# Fitting an antibody to a bacterial helix-turn-helix protein

The target, a DNA binding HTH domain-containing protein from Gammaproteobacteria: MASPERQALLDALVRHRWQPGPAAQALGISRATLYRRVKQHGIEMPRAKREPACSSHGGNHGPAGSP

The starting antibody Fv: VH: QVQLQESGPELVKPGASVKISCKASGYTFTDHPMSWVKQSNGKSLEWIGIIDPEEGYANYNQKFKGKATLTVDQASSTAYMQLNSLTSEDSAVYYCVRGKGFGTPFGYWGQGTTLTVSS VL: DIVLTQSPSSIYASLGERVTLTCKASQDIGNYLNWFQQKPGKSPKTLIYRSSNLEDGVPSRFSGGGSGQDYSLTISSLEFEDIGIYYCLQGYGTPWTFGGGTRLEIK

Predicted complex (target, then binder):
């Protein structure tokens, strides 16, 4: 049986579509605290899909800075 | 056992500021966020905000932004709430409250601090 | 904001009577509902957390229940020391909000 605190973290994450900002706000904590407590309770956060840089470098070309 | 000891009653003039303290004992202060609650007219209860004593981050009820400022002193295991620009509407009993975990934010209550703002 | 509506606003009951208080939330709050007792001139005392969990040191005549939007607090046999105001509070999401209270009196 999951601990009450672990369940509360999961419930907040699920209802906010695993978006850390809204979930942290619902719990009354910072995002940094949310990530720390999630790790402490063994909850795997989905990795946000990152848009590939529309450049070149890399590898792929000279000073292709993604940022 | 968890104990929250608040500072004594305050009588202040309109326009002043006041700083209420809450000394915690019986637990590791930085492990548990601290909330503040306003009770008006001996009945109406409102959550003011919460502070994480480890990082010093505070989250406020929108109604109290600009009115209340939450801080901590880790060395003395003490939480503080400053109330600014006081009016008679700020006359109330103020509680510090520690939760028992997420979803249970109000487990242990201080004894309350009575604030009277007299014109 | 999540609104908690407590009913009735007052209860007049006899010693030994079974008393039930209700708290209705404006949305599903996932059993993150807490109950406190406040006696005149005193700070609140937590009775029930997460809908049905009895706080240590609270008499076993107190019990909590409900789910979703509908929650209750029951005193199985009223005692004189139970006079006071009872509040519910949701811990589901900020801003955390309170019910308006139910005053319990001996008739």
């Amino acid at each position: 049986m999951a601990s009450p605190e672990r369940q509360a973290l999961l419930d907040a994450l699920v209802r906010h579509r695993w978006q850390p900002g809204p979930a942290a706000q619902a719990l009354g904590i910072s995002r940094a605290t949310l990530y720390r407590r999630v790790k402490q309770h063994g909850i795997e956060m989905p990795r946000a899909k990152r848009e590939p840089a529309c450049s070149s470098h890399g590898g792929n070309h000279g000073p292709a800075g993604s940022p | 056992q968890v104990q929250l000891q608040e500072s004594g009653p305050e009588l202040v003039k309109p326009g002043a500021s006041v700083k209420i303290s809450c000394k915690a004992s019986g637990y590791t202060f930085t492990d548990h966020p601290m909330s503040w609650v306003k009770q008006s007219n001996g009945k109406s209860l409102e959550w003011i905000g919460i502070i994480d004593p480890e990082e010093g981050y505070a989250n406020y009820n929108q109604k109290f932004k600009g009115k209340a400022t939450l801080t901590v002193d880790q060395a003395s295991s003490t939480a503080y709430m400053q109330l600014n620009s006081l009016t008679s509407e700020d006359s109330a009993v103020y509680y510090c409250v520690r939760g028992k975990g997420f979803g249970t934010p109000f487990g242990y209550w201080g004894q309350g601090t009575t604030l009277t703002v007299s014109s | 904001d999540i609104v908690l509506t407590q009913s009735p606003s007052s209860i007049y009951a006899s010693l030994g009577e079974r008393v039930t208080l209700t708290c209705k939330a404006s949305q599903d709050i996932g059993n993150y509902l807490n109950w406190f007792q406040q006696k005149p001139g005193k700070s609140p005392k937590t009775l029930i957390y997460r809908s049905s969990n009895l706080e240590d040191g609270v008499p076993s005549r107190f019990s909590g229940g409900g789910s979703g939007q509908d929650y209750s607090l029951t005193i199985s046999s009223l005692e004189f020391e139970d006079i006071g105001i009872y509040y519910c509070l949701q811990g589901y999401g900020t801003p955390w909000t309170f019910g308006g209270g139910t005053r319990l009196e001996i008739k």

HC and LC mark the binder's heavy and light chains, each numbered sequentially. The site centers on a target loop, Gly28 to Ser30, and neighboring helices. Initially, HC CDR-H2 covers that loop and reaches target Thr33 and Arg36, while HC Phe102 lies against target Glu5, Leu9, Leu27, Ile29 and Arg37. The LC meets target Ala8, Asp11, Arg15 and Gln25 to Leu27.

No experiments stand behind these structures and outcomes; all are computed predictions. Each variant is made from, and compared with, the best design so far, called the template.

## 1. LC G93L

Q: Should LC G93L be considered a gain-of-binding variant?

A: No, it is predicted to lose binding. LC Gly93, in CDR-L3, only grazes target Ala26. Leucine may be too bulky here, but the variant has no reliable pose in which to check that.

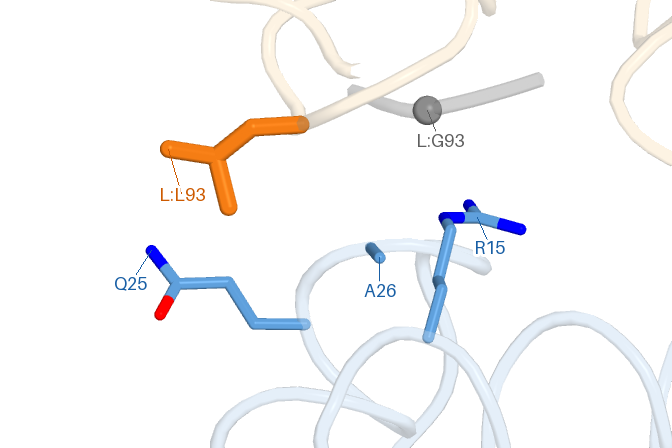
LC G93L beside target Arg15, Gln25 and Ala26, with the old residue gray, the new one orange and the target's residues blue. Only one of the repeated predictions is pictured each time, with dashes for its possible hydrogen bonds; the text goes by what most predictions agree on, which may be fewer bonds.

## 2. HC G103E and LC G93T

Q: How does predicted affinity change with HC G103E and LC G93T?

A: It falls. HC Gly103 and LC Gly93 lightly brush target Ala8 and Ala26, respectively. The mutations add a charge to CDR-H3 and a branched side chain to CDR-L3, but their placement is uncertain, and this pair alone cannot assign blame.

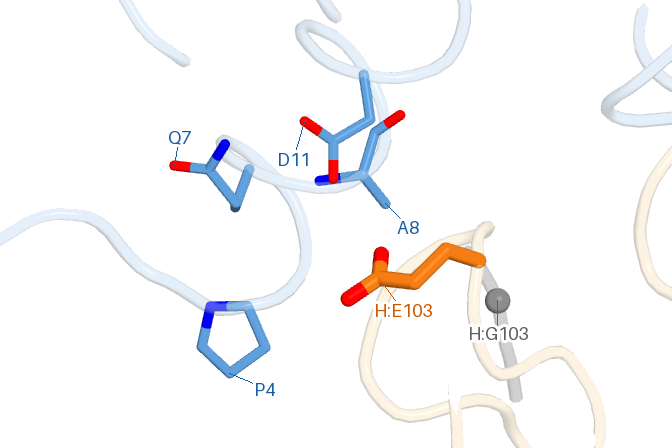
HC G103E with target Pro4, Gln7, Ala8 and Asp11.

## 3. HC D52N and HC N59Y

Q: Is binding worse or better with HC D52N and HC N59Y?

A: Far worse, by prediction. HC Asp52 hydrogen-bonds to target Thr33 and forms a salt bridge with target Arg36, which neutral asparagine cannot do. Tyrosine introduces a large ring where HC Asn59 rests on target Gly28. Either change could matter, and no dependable complex emerges.

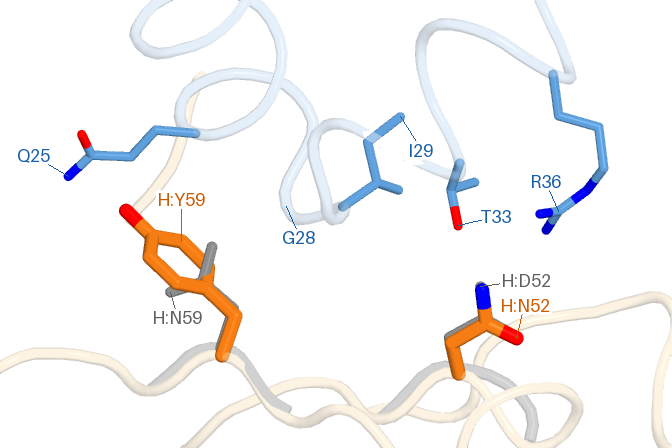
HC D52N and N59Y overlaid on the template's pose, near target Gly28, Thr33 and Arg36.

## 4. HC D31N and HC F102H

Q: Do HC D31N and HC F102H make the antibody bind better?

A: No, it is predicted to bind much worse, in an uncertain orientation. HC Asp31 has a backbone hydrogen bond with target Arg37, which asparagine could in principle keep. Histidine is more polar than HC Phe102 and probably suits target Leu9, Leu27 and Ile29 less well.

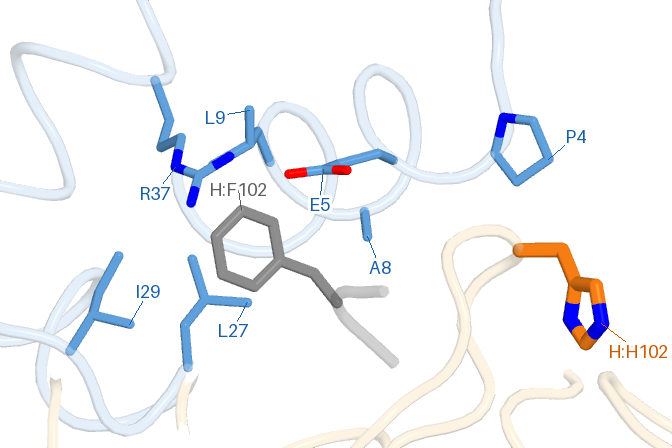
HC F102H overlaid on the template's pose, near target Leu9, Leu27, Ile29 and Arg37.

## 5. HC I50W and LC Y32F

Q: What do HC I50W and LC Y32F do to the interaction?

A: They greatly loosen the predicted interaction. HC Ile50 sits against target Gly28, where tryptophan may crowd the loop. LC Tyr32 lies on target Ala8 and Asp11 and hydrogen-bonds to the latter, whereas phenylalanine has no hydroxyl to offer. Without a trustworthy pose, both explanations remain open.

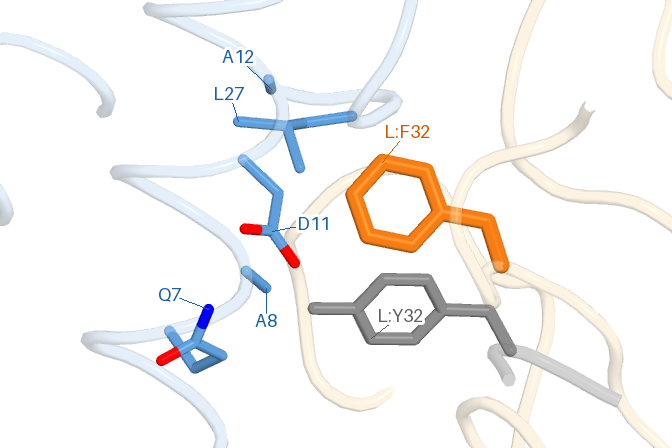
LC Y32F with target Gln7, Ala8 and Asp11.

## 6. HC F102H

Q: Does HC F102H alone count as a gain-of-binding variant?

A: No, it loses predicted binding. The histidine cannot be placed reliably, but a polar ring plausibly fits the target's hydrophobic patch poorly. The loss is smaller than in variant 4, suggesting that HC D31N adds a cost there.

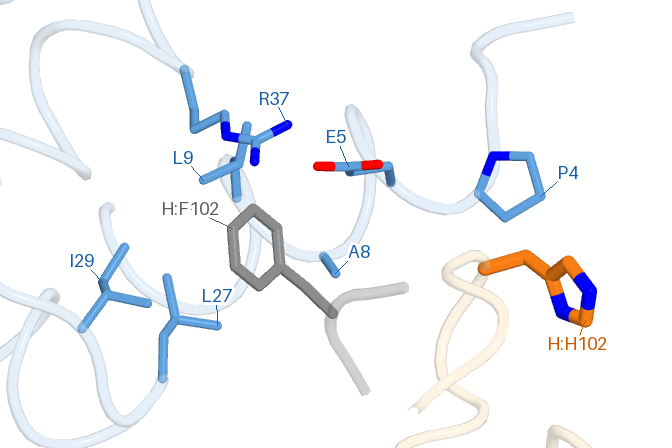
HC F102H superposed on the template's pose, beside target Glu5, Leu9, Leu27 and Ile29.

## 7. HC D52G and LC Y92H

Q: What happens to predicted affinity with HC D52G and LC Y92H?

A: It falls steeply. Glycine removes the HC carboxylate that engages target Thr33 and Arg36. LC Tyr92 leans on target Arg15 and makes a backbone hydrogen bond to it, and histidine offers a smaller ring. Both arginine contacts may suffer, though the new arrangement is unresolved.

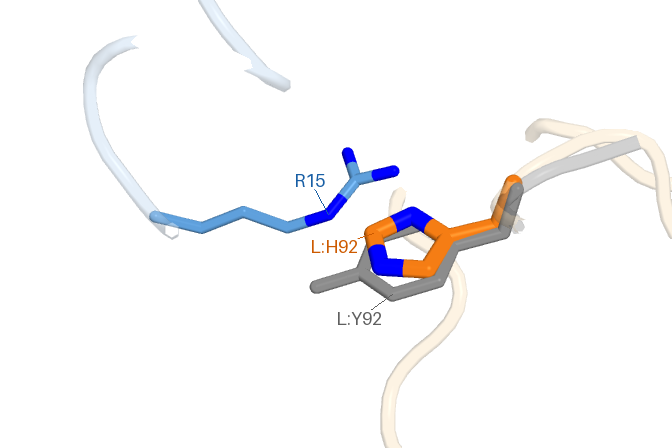
LC Y92H overlaid on the template's pose, beside target Arg15.

## 8. LC G93T

Q: Is binding worse or better with LC G93T alone?

A: Far better in the prediction, and this variant becomes the template. Where glycine hardly reaches target Ala26, threonine packs against it. A short, branched side chain seems to fit where the longer leucine does not, and may also steady CDR-L3. This points to HC G103E as the liability in variant 2.

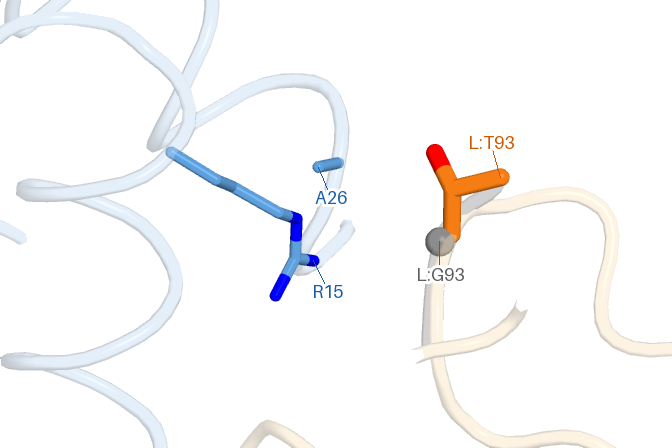
LC G93T with target Arg15 and Ala26.

## 9. HC F102L and HC T104N

Q: Do HC F102L and HC T104N improve binding?

A: No, modelled binding is worse. In this template, HC Phe102 contacts target Glu5 and Ile29; leucine keeps both and adds target Leu9. HC Thr104 skims target Pro4, while asparagine finds no steady partner. Elsewhere, HC Asp31, Asp52 and Glu54 lose contacts with target Arg37, Thr33 and Arg36, respectively, which may outweigh the added packing.

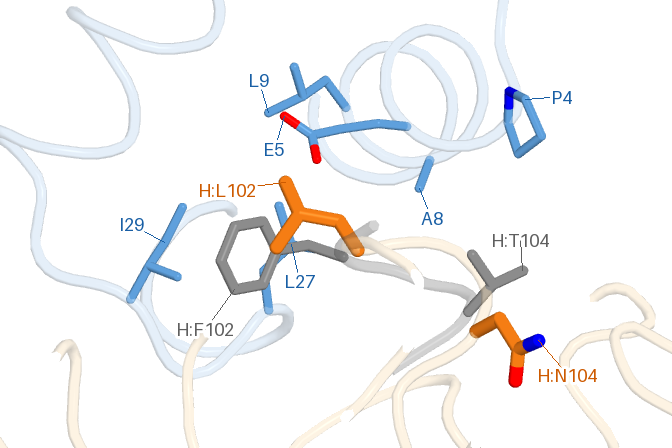
HC F102L and T104N with target Pro4, Glu5, Leu9 and Ile29.

## 10. HC G103E and LC W96F

Q: How do HC G103E and LC W96F affect the interaction?

A: They greatly tighten the predicted interaction, and both join LC G93T in the template. HC Gly103 scarcely meets target Ala8 and Leu27, whereas glutamate packs against target Pro4 and Glu5, despite the latter's like charge. LC Trp96 rests on target Leu27, while the smaller phenylalanine only brushes target Ala26 and Leu27.

Other contacts shift too. HC Asn59 gains a hydrogen bond to target Gln25, HC Phe102 reaches target Leu9, and LC Arg50 meets target Pro4. HC Asp31 and Asp52 lose their bonds to target Arg37, Thr33 and Arg36.

This design differs from variant 2 only by LC W96F, so that mutation is decisive in this background. Perhaps the smaller ring lets the interface settle in a way that accommodates the glutamate.

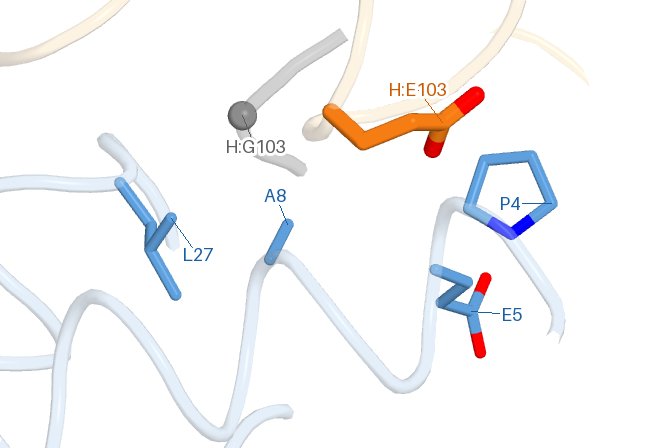
HC G103E with target Pro4, Glu5, Ala8 and Leu27.

## 11. HC F102W

Q: Should HC F102W be considered a gain-of-binding variant?

A: No, it loses much predicted binding. HC Phe102 now touches target Glu5, Leu9, Leu27 and Ile29. Of these, tryptophan keeps only Ile29, adding target Gly28. The larger ring apparently fits the hydrophobic patch poorly and shifts toward the loop.

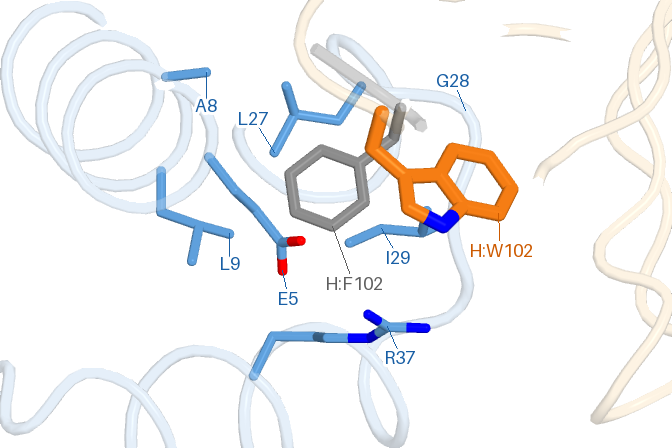
HC F102W with target Leu9, Leu27, Gly28 and Ile29.

## 12. HC F102K and LC R50W

Q: How does predicted affinity respond to HC F102K and LC R50W?

A: It falls. HC Lys102 leaves the hydrophobic patch for target Arg37. LC Trp50 keeps the arginine's contact with target Pro4 and adds target Met1 and Gln7. HC Glu103 trades target Pro4 for Leu9, and CDR-H2 regains bonds to target Thr33 and Arg36. These gains seemingly cannot replace the phenyl ring, though neither mutation is tested alone.

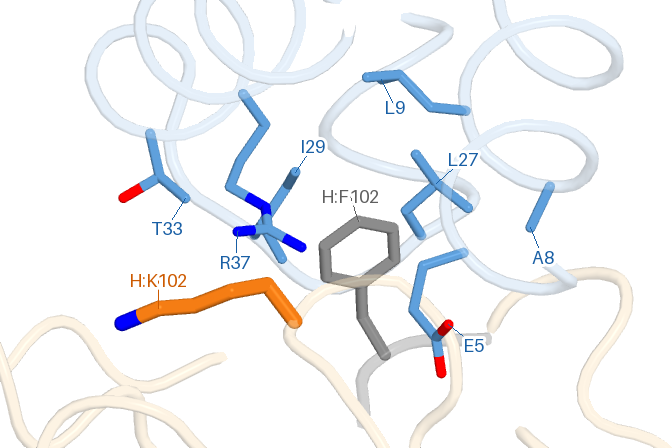
HC F102K with target Leu9, Ile29, Thr33 and Arg37.

## 13. HC N59P and LC T93M

Q: Is binding worse or better with HC N59P and LC T93M?

A: Far worse, as computed. Proline stays against target Gly28 but loses the asparagine's hydrogen bond to target Gln25. Methionine, like threonine, contacts target Ala26. LC Thr94 also loses a bond to target Gln25, and HC Ile50 leaves target Gly28. A weakened hold on that glutamine may explain the result.

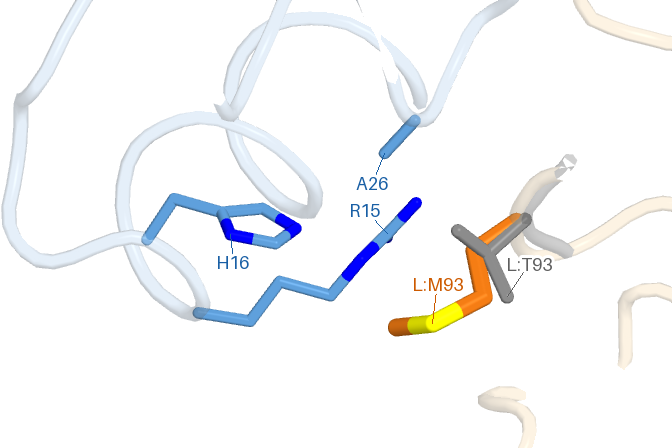
LC T93M with target Arg15, His16 and Ala26.

## 14. LC Y92K and LC T94G

Q: Do LC Y92K and LC T94G make the antibody bind better?

A: No, predicted binding drops sharply, with no credible pose. Lysine puts a positive charge where tyrosine lies against target Arg15. LC Thr94 hydrogen-bonds to target Gln25 and, backbone to backbone, to target Ala26. Glycine removes its hydroxyl and may leave CDR-L3 too flexible.

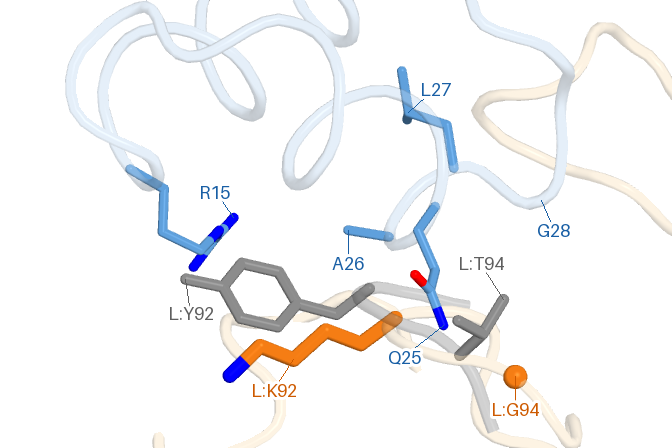
LC Y92K and T94G with target Arg15, Gln25 and Ala26.

## 15. LC T93L and LC T94S

Q: What do LC T93L and LC T94S do to the interaction?

A: They are predicted to loosen it greatly. Leucine still contacts target Ala26. Serine packs there too and keeps the backbone bond, but loses threonine's hydrogen bonds to target Gln25. New bonds elsewhere, to target Arg15, Thr33 and Arg36, do not compensate. The methyl of LC Thr94 may orient its hydroxyl, although variant 1 makes the leucine suspect too.

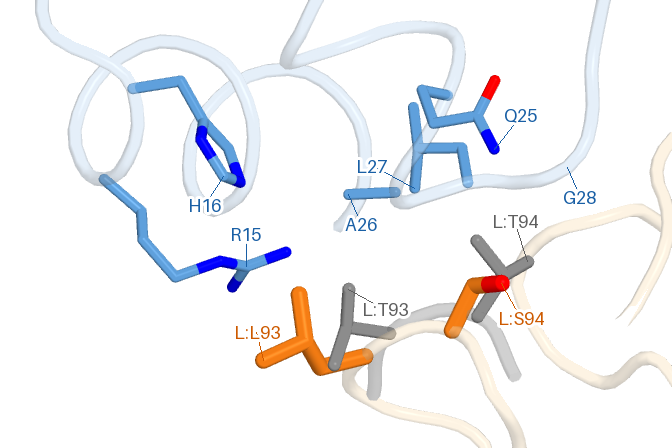
LC T93L and T94S with target Arg15, Gln25 and Ala26.

## 16. HC E103T

Q: Is HC E103T a gain-of-binding variant?

A: No, the predicted loss is large. Threonine replaces the like-charge pairing at target Glu5 with a hydrogen bond and trades target Pro4 for Ala8, Leu9 and Leu27. CDR-H2 also regains bonds to target Thr33 and Arg36. However, HC Phe102 loses target Glu5, Leu9 and Leu27, so threonine appears to displace a more valuable neighbor.

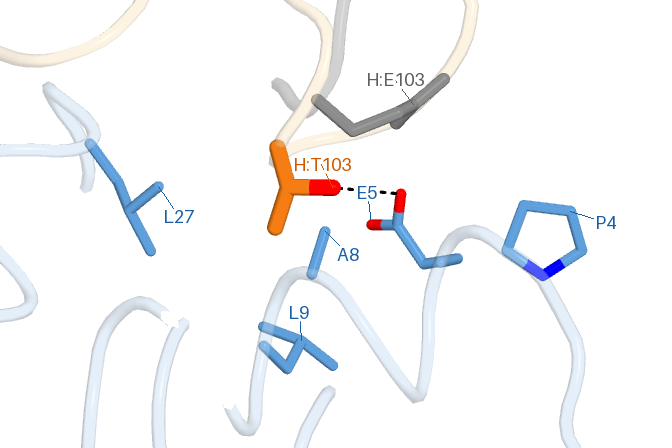
HC E103T with target Pro4, Glu5, Leu9 and Leu27.

## What this target wants

The best design overall is variant 10, carrying HC G103E, LC G93T and LC W96F. It has a confidently modelled interface and is predicted to bind far better than the start.

Its sequence: VH: QVQLQESGPELVKPGASVKISCKASGYTFTDHPMSWVKQSNGKSLEWIGIIDPEEGYANYNQKFKGKATLTVDQASSTAYMQLNSLTSEDSAVYYCVRGKGFETPFGYWGQGTTLTVSS VL: DIVLTQSPSSIYASLGERVTLTCKASQDIGNYLNWFQQKPGKSPKTLIYRSSNLEDGVPSRFSGGGSGQDYSLTISSLEFEDIGIYYCLQGYTTPFTFGGGTRLEIK

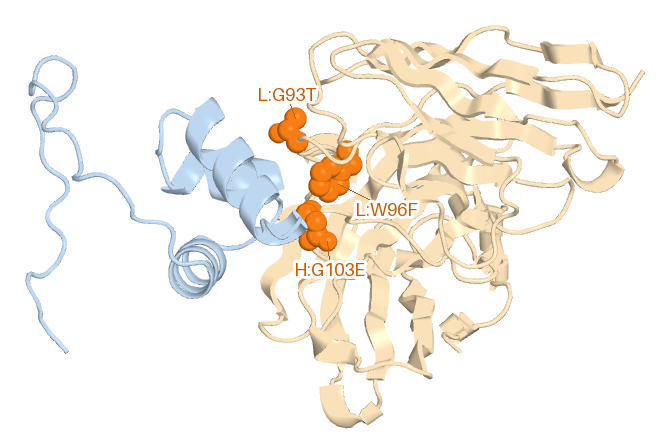
The final complex, with the target pale blue, the binder pale orange and the mutated side chains as orange spheres.

The predictions favor phenylalanine at HC 102, against target Leu9, Leu27 and Ile29. Beside it, they favor HC Glu103 against target Pro4 and Glu5, provided LC 96 is phenylalanine rather than tryptophan. They also favor a compact threonine at LC 93 on target Ala26.

Paired mutations give less direct support for keeping LC Thr94 and HC Asn59 as hydrogen-bond partners of target Gln25, LC Tyr92 and Tyr32 on target Arg15 and Asp11, and HC Ile50 on target Gly28. Both variants replacing HC Asp52 fare badly, although its bonds are absent from the final model.

The predictions disfavor polar, charged or oversized side chains at HC 102 and long ones at LC 93. Extra salt bridges to target Arg36 do not rescue predicted binding when the phenylalanine's packing or the bonds to target Gln25 are lost.